Edits to a nanobody against a streptococcal VOC domain protein

A glutamate in the middle of an acidic helix was the most distinctive residue of this site, touched by four residues of the starting nanobody at once. It belonged to the target, a VOC domain-containing protein from Streptococcus. Every structure and every effect on binding described here came from computation, and none was measured in an experiment.

Target sequence: MRMIDHFEIKVKDLQISEGFYRSFLAPLDYKLAFKTSSLISFLSPNSPHPGGDFWLTQGTQDPVHFAFLAENKEEVQACYEAGLEAGGRDNGVPGYRSEHPIYYAAFMIDLDGNNIEVVCHKE

Starting nanobody (VHH): DVQLVESGGGLVQPGGSLRLSCVASGFKLSYWRTGWVRQAPGKGLEWVSDINHLGNINYADSVKGRFAISRDNAKNTLYLQMNRLKPEDTAVYYCARHSYAGYRGGKPRFAIAGQGTQVTVSS

Predicted starting complex, target first:
């Protein structure tokens, strides 16, 4: 399977965003991989890297849209709930998206304004 | 479907102990905030304790130091160890899953799906 090897966003507050993403990604079994004063990374269970495939660094950037892949609908729902608990803002409740076949997703605004998504391709 | 089956209640003298169990099916306990609520005769529901998907635990003031919530993810089972029981602890105990979905500035809602287990503390 080919995918983006790793991805990085800049966040205004590393510690606050670590807390958010630790909560949001927990149902996908992401783990903290590296943490320093200037960067934090998470490692998905499918990544071959010891360093992590999702990275946070201190800084500002324009908001972006990106999605995390889930294995099933429960993971989509649980990430959405975990994100709300951690202070994220609703941007699309878990549900099927009619634009694409077999597409079940939820959307959330993270603490830096990014439109983040969790999606599975299960019926 | 979500199912929660409580057990372990009974009659116990003041100062005694009981361990409640709740077997969940249809969802993974480790992904969600779950916990215990109770209903004393003629009263409304009272929140007792919960544990979130990150393992963070909260207790009602009335049970702190006496009750301990825990879970076994392999068995998909939630527990409540109740020590130094008082007559005021007499209630039907339900396990519940919390949800923040549909939240509009209020408290998260408990989803009770089981019959509960009776705890009676009496001489």
């Amino acid at each position: 399977m080919r995918m983006i090897d790793h991805f990085e966003i800049k966040v205004k507050d590393l510690q606050i965003s670590e807390g958010f993403y630790r909560s949001f990604l927990a149902p996908l079994d992401y783990k903290l991989a590296f943490k320093t004063s200037s960067l934090i990374s998470f490692l998905s269970p499918n990544s071959p890297h010891p360093g992590g495939d999702f990275w946070l660094t201190q800084g500002t950037q324009d908001p972006v849209h990106f999605a995390f892949l889930a294995e099933n609908k429960e993971e989509v729902q649980a990430c959405y709930e975990a994100g709300l608990e951690a202070g994220g803002r609703d941007n699309g409740v878990p549900g099927y998206r009619s634009e694409h076949p077999i597409y079940y997703a939820a959307f959330m605004i993270d603490l830096d304004g990014n439109n983040i998504e969790v999606v599975c391709h299960k019926e | 479907d979500v199912q929660l089956v409580e057990s372990g209640g009974g009659l116990v003298q003041p100062g005694g102990s009981l361990r409640l169990s709740c077997v969940a099916s249809g969802f993974k306990l480790s992904y969600w905030r779950t916990g215990w609520v109770r209903q004393a005769p003629g009263k409304g529901l009272e929140w007792v304790s919960d544990i979130n998907h990150l393992g963070n635990i909260n207790y009602a003031d009335s049970v702190k130091g006496r009750f301990a919530i825990s879970r076994d993810n392999a068995k998909n089972t939630l527990y409540l160890q109740m020590n130094r029981l008082k007559p005021e602890d007499t209630a039907v105990y339900y396990c519940a899953r919390h949800s923040y979905a549909g939240y509009r500035g209020g408290k998260p809602r408990f989803a009770i799906a089981g019959q509960g287990t009776q705890v009676t503390v009496s001489s």

Residues were numbered sequentially along each chain, without an antibody numbering scheme. The central glutamate was Glu81, on a target helix that also carried Glu74, Glu75, Gln77, Ala78, Ala82, Leu84 and Glu85. A second helical stretch supplied Arg22, Ser23, Ala26 and Pro27, followed by Asp29 in a loop. The binder faced this surface with its three variable loops, CDR1, CDR2 and CDR3. Each variant carried one edit to the best design so far, called the template, and was compared with it.

1. Y100N gave a poorer predicted binder. In the template, Tyr100 of CDR3 made a hydrogen bond from its backbone to the target's Glu81 and rested against Leu84 and Glu85. With asparagine there, no reliable bound arrangement emerged, so the new contacts could not be read. A small amide probably could not cover the helix as the ring had. Tyr100 stayed.

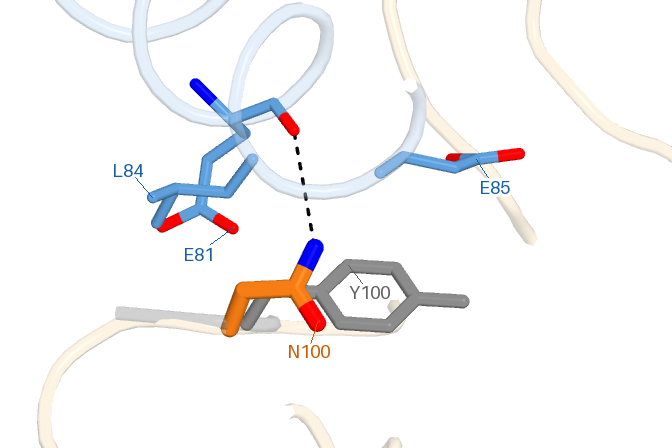
The Y100N edit, with the old side chain in gray, the new one in orange, and target residues Glu81, Leu84 and Glu85 in blue. Each close-up shows one of several predicted models, with close polar atoms joined by dashes; the text follows the consensus of the predictions, so the two can differ.

2. S30R was expected to help. Ser30 in CDR1 had no lasting contact with the target, whereas Arg30 formed a salt bridge with the target's Asp29. Arginine's length and positive charge plausibly let it engage a carboxylate beyond the reach of serine. The binder's Lys28 also settled against Glu74 and its His53 against Pro27, while its Tyr31 lost a hydrogen bond to the Pro27 backbone. This variant became the template.

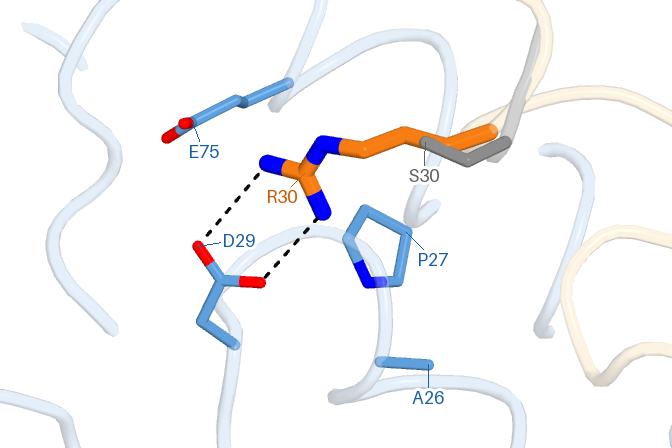
The S30R edit, with target residues Ala26, Pro27, Asp29 and Glu75.

3. F110I produced a far better predicted binder. Neither Phe110 nor Ile110, late in CDR3, kept any contact with the target, and the only change at the interface was the loss of a hydrogen bond from the backbone of the binder's Ala101 to Glu81. The contacts therefore did not explain the gain, although a smaller, branched side chain may have altered how the loop sat. Ile110 was carried forward with Arg30.

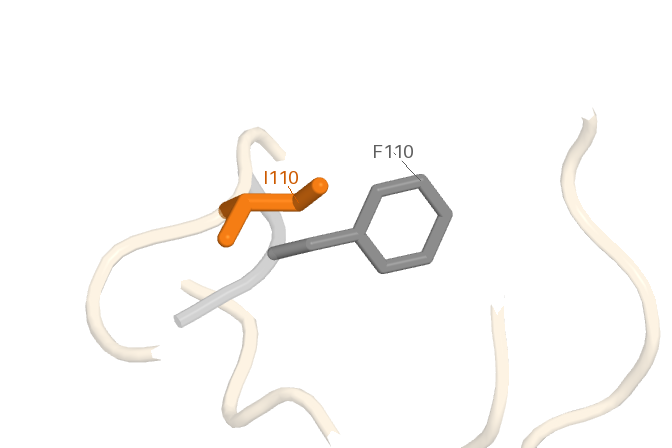
The F110I edit, with no target residue near enough to be drawn.

4. L54F was expected to hurt badly. Leu54 in CDR2 had lain against the target's Ser23, but the phenylalanine variant could not be placed with confidence. Both side chains were hydrophobic, which suggested a problem of shape: a larger, rigid ring may not have fitted beside this helix. The template kept Leu54.

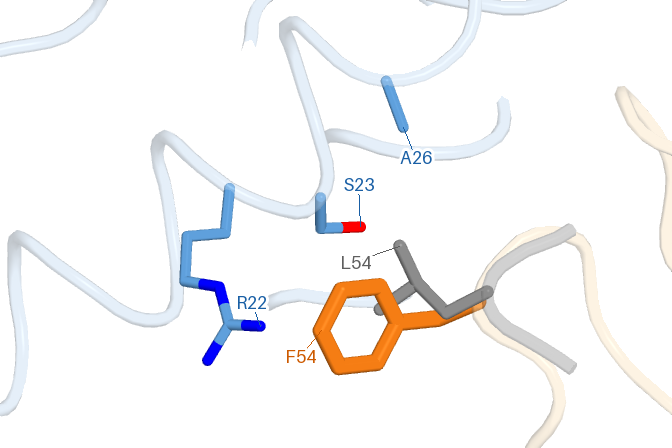
The L54F edit, with target residues Arg22, Ser23 and Ala26.

5. Y103R made a better predicted binder. Tyr103 in CDR3 had no persistent partner on the target, and Arg103 only grazed the target's Leu84. So light a contact hardly accounted for the result. One possible reason was a longer-range attraction between the added positive charge and the acidic helix, though no salt bridge appeared. Arg103 joined Arg30 and Ile110 in the template.

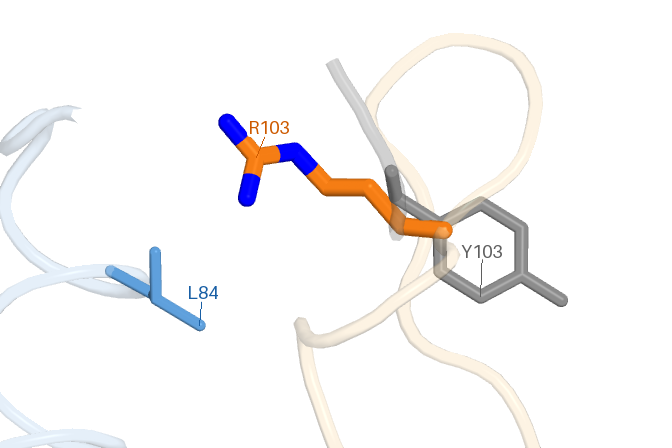
The Y103R edit, with target residue Leu84.

6. Y100K was expected to hurt. Lys100 preserved the backbone hydrogen bond to the target's Glu81 and, like tyrosine, lay along Leu84 and Glu85. However, the binder's Asn52 lost its hydrogen bond to Glu85. A flexible chain may have supported this patch less well than a flat ring, even with a charge complementary to the nearby glutamates. The edit was dropped.

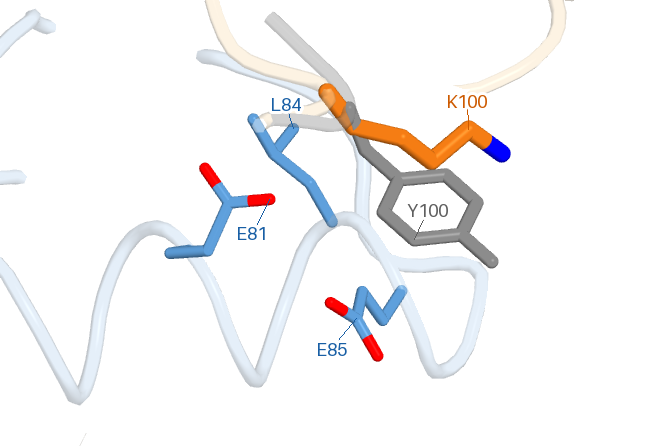
The Y100K edit, with target residues Glu81, Leu84 and Glu85.

7. W32K gave a far poorer predicted binder. Trp32 in CDR1 had donated a hydrogen bond to the target's Glu74 and covered Gln77, Ala78 and Glu81, whereas Lys32 merely brushed Gln77 and Glu81. The neighboring Tyr31 lost both its hydrogen bond and its packing with Glu75, though the binder's Lys28 gained contact with Glu74. The broad indole apparently filled the space over the small Ala78 in a way that lysine could not. Trp32 remained.

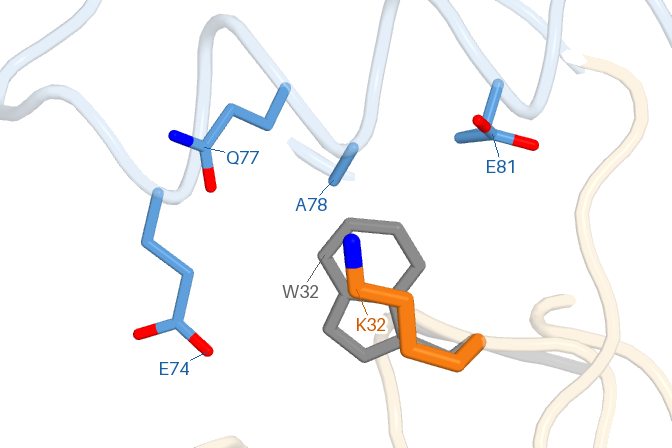
The W32K edit, with target residues Glu74, Gln77, Ala78 and Glu81.

8. N52L was expected to hurt greatly. Asn52 in CDR2 had made a hydrogen bond to the target's Glu85, and Leu52 could only lean against that residue. Elsewhere in the binder, His53 lost contact with Pro27, while Lys28 gained packing against Glu74 and Tyr100 against Glu81. The likely cost lay in putting hydrocarbon beside a carboxylate that had just lost a polar partner. Asn52 was retained.

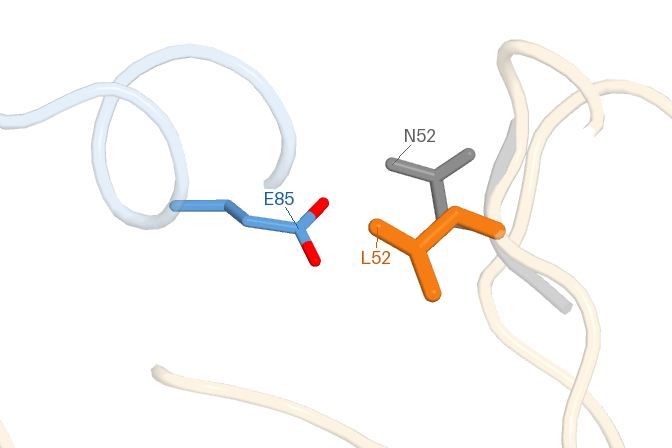
The N52L edit, with target residue Glu85.

9. Y31L left predicted binding about the same. Tyr31 in CDR1 had touched the target's Pro27, Glu74, Glu75 and Ala78, with a hydrogen bond to Glu75. Leu31 gave up Glu75 but kept the other three, and the binder's Lys28 and Trp32 both gained packing against Glu74. Either the hydrogen bond contributed little or the new contacts made up for it. With no clear advantage to leucine, the template kept Tyr31.

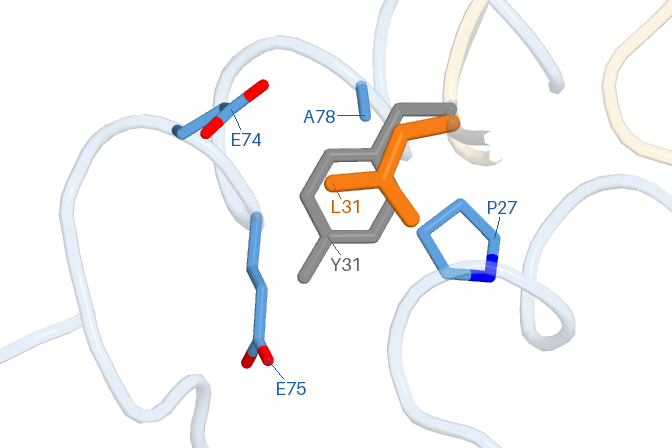
The Y31L edit, with target residues Pro27, Glu74, Glu75 and Ala78.

10. With W32N, the nanobody was a far poorer predicted binder. Asn32 kept neither the tryptophan's hydrogen bond to the target's Glu74 nor its packing along the helix. As with lysine, the binder's Tyr31 let go of Glu75 while its Lys28 came against Glu74. An amide could in principle have donated a hydrogen bond, but this one was probably too short to reach. The template was unchanged.

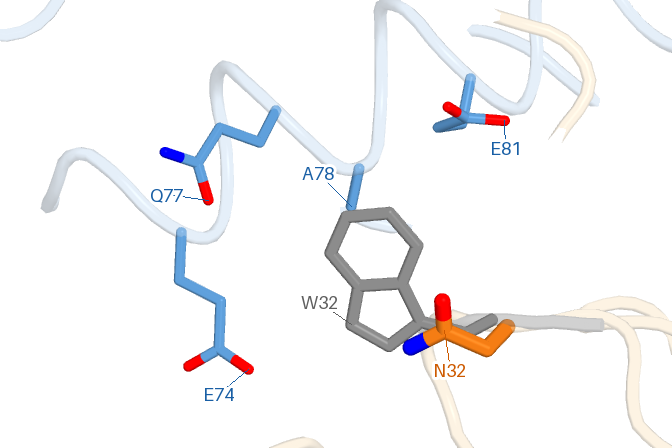
The W32N edit, with target residues Glu74, Gln77, Ala78 and Glu81.

11. G102L was expected to hurt. Neither Gly102 nor Leu102 in CDR3 engaged the target steadily, and no other contact changed, so the interface offered no explanation. Glycine may have allowed a backbone turn or a close fit within the loop that leucine disfavored. Gly102 stayed.

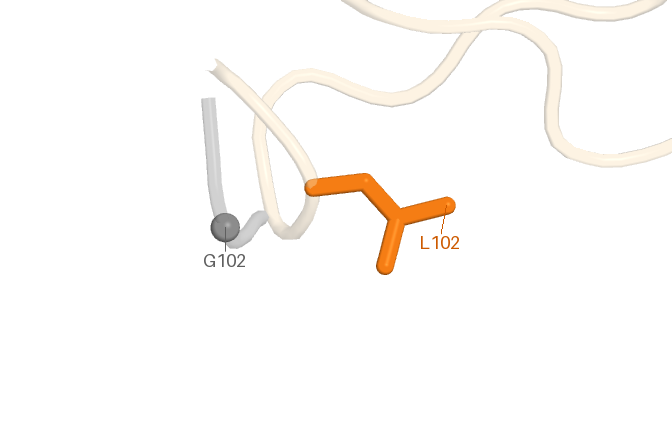
The G102L edit, with no target residue close enough to be shown.

12. S99R yielded a much poorer predicted binder. Ser99 in CDR3 had made a hydrogen bond to the target's Glu81, but Arg99 scarcely met that residue and formed no salt bridge. The position was probably so close to the glutamate that a short hydroxyl fitted, while a long side chain had to turn away. Opposite charges seemed of little use without suitable spacing, and the edit was set aside.

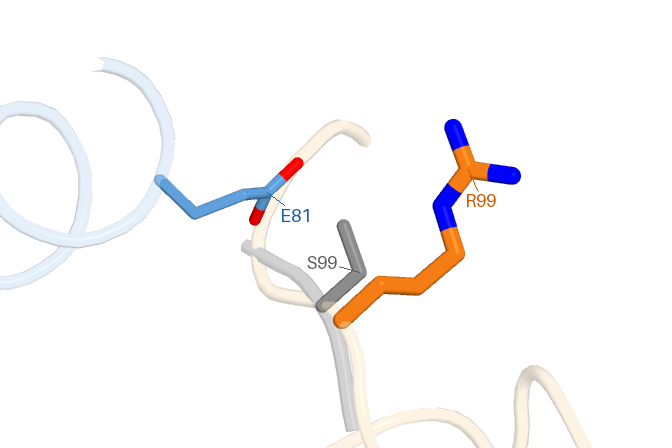
The S99R edit, with target residue Glu81.

13. Y100R was expected to hurt. Arg100 maintained the backbone hydrogen bond to the target's Glu81 and the contacts with Leu84 and Glu85. The binder's Trp32 gained packing against Glu74, and its His53 lost packing against Ser23. Asparagine, lysine and arginine had now all fallen short of tyrosine, which suggested that the ring supplied a shape or rigidity that mattered even when the same neighbors were touched. The template kept Tyr100.

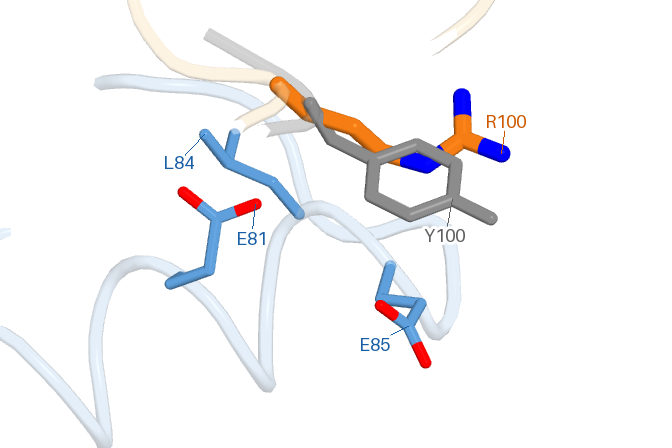
The Y100R edit, with target residues Glu81, Leu84 and Glu85.

14. R30T made a poorer predicted binder. The salt bridge to the target's Asp29 disappeared, and Thr30 found no regular partner. The binder's His53 lost contact with Pro27, and its Tyr31 regained the hydrogen bond to the Pro27 backbone, largely restoring the pattern seen with Ser30. That two short hydroxyl side chains behaved alike supported the inference that this position needed reach and positive charge. Arg30 remained.

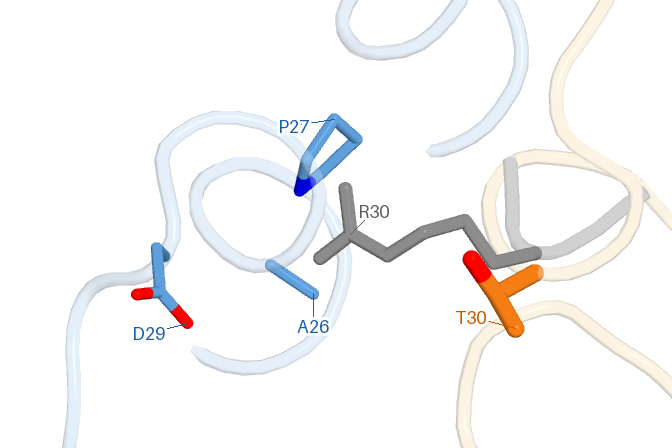
The R30T edit, with target residues Ala26, Pro27 and Asp29.

15. F27Y was expected to hurt. Phe27, near the start of CDR1, only skimmed the target's Glu74, as did Tyr27, and the binder's Lys28 gained packing against that glutamate. These contacts did not account for the loss. The added hydroxyl may have been poorly accommodated within the nanobody itself. Phe27 was retained.

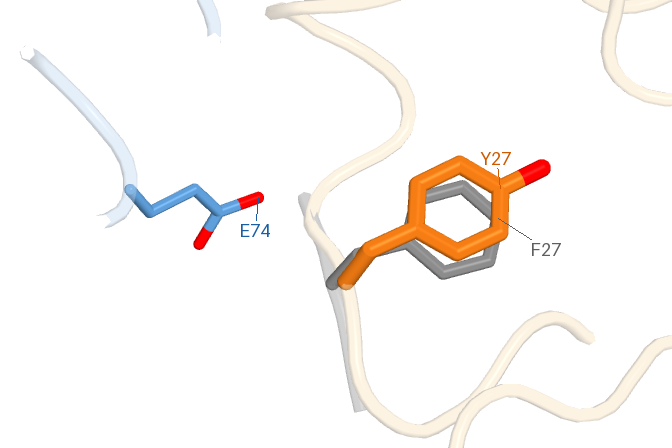
The F27Y edit, with target residue Glu74.

16. W32H gave a poorer predicted binder. His32 held none of the tryptophan's contacts with the target's Glu74, Gln77, Ala78 and Glu81. Again the binder's Tyr31 parted from Glu75 and its Lys28 gained contact with Glu74. The penalty was smaller than with lysine or asparagine, perhaps because a flat aromatic ring preserved some of the local shape, although the contacts did not show why. The edit was not kept.

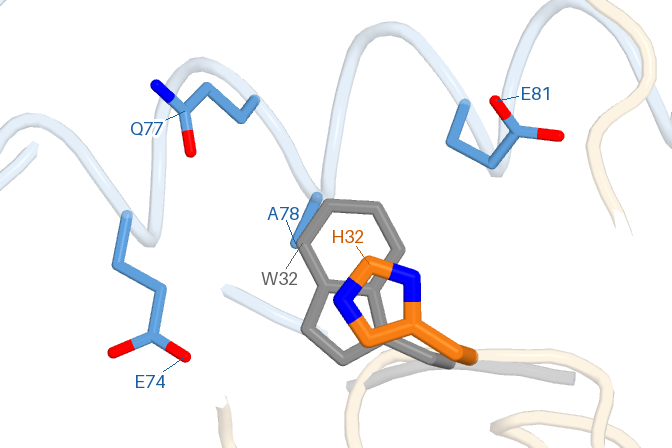
The W32H edit, with target residues Glu74, Gln77, Ala78 and Glu81.

17. W32T was expected to hurt severely. Thr32 lost the hydrogen bond to the target's Glu74 and all steady packing on the helix, with the same shifts at the binder's Tyr31 and Lys28 as before. Every replacement for Trp32 had thus separated Tyr31 from Glu75, suggesting that the indole both covered the helix and held its neighbor in place. Trp32 stayed.

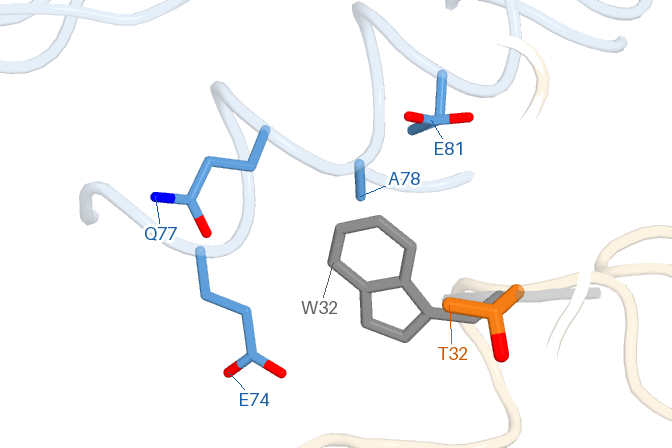
The W32T edit, with target residues Glu74, Gln77, Ala78 and Glu81.

The best design overall was the template carrying S30R/Y103R/F110I. It was a far better predicted binder than the starting nanobody, and its interface was modelled with confidence.

Final sequence: DVQLVESGGGLVQPGGSLRLSCVASGFKLRYWRTGWVRQAPGKGLEWVSDINHLGNINYADSVKGRFAISRDNAKNTLYLQMNRLKPEDTAVYYCARHSYAGRRGGKPRIAIAGQGTQVTVSS

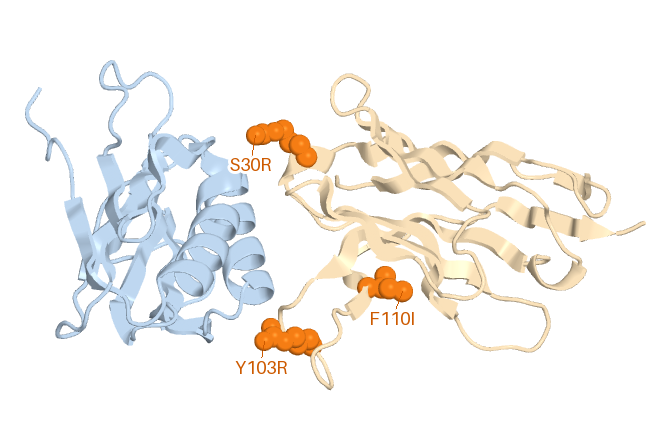
The whole final complex, with the target in pale blue, the binder in pale orange, and the side chains changed by S30R/Y103R/F110I as orange spheres.

Against this target, the predictions favored aromatic rings lying on the acidic helix, together with short polar side chains that met its glutamates. The binder's Trp32 covered Gln77, Ala78 and Glu81 while bonding to Glu74, and its Tyr100 covered Leu84 and Glu85. Its Ser99 and Asn52 supplied hydrogen bonds to Glu81 and Glu85, respectively. Three further binder residues shared the interface but were never edited, so their preferences remained untested: Lys28 bonded through its backbone to Glu74, Arg33 formed a salt bridge with Glu85, and His53 bonded to Ser23 while touching Pro27 and Ala82.

Around that core, the predictions favored arginine at binder position 30, within reach of the target's Asp29, and leucine over phenylalanine at 54. Position 31 accepted tyrosine or leucine about equally. The binder's Arg103, Ile110, Gly102 and Phe27 were each preferred to the one alternative compared, for reasons that direct contacts did not reveal. The edits to avoid were those that shrank Trp32, removed the ring of Tyr100, made Asn52 hydrophobic, or added bulk at 27, 54, 99 or 102. Despite the acidic surface, positive charge was expected to help only at the margins, at 30 and 103, and to hurt where it displaced a closely fitted side chain at 32, 99 or 100.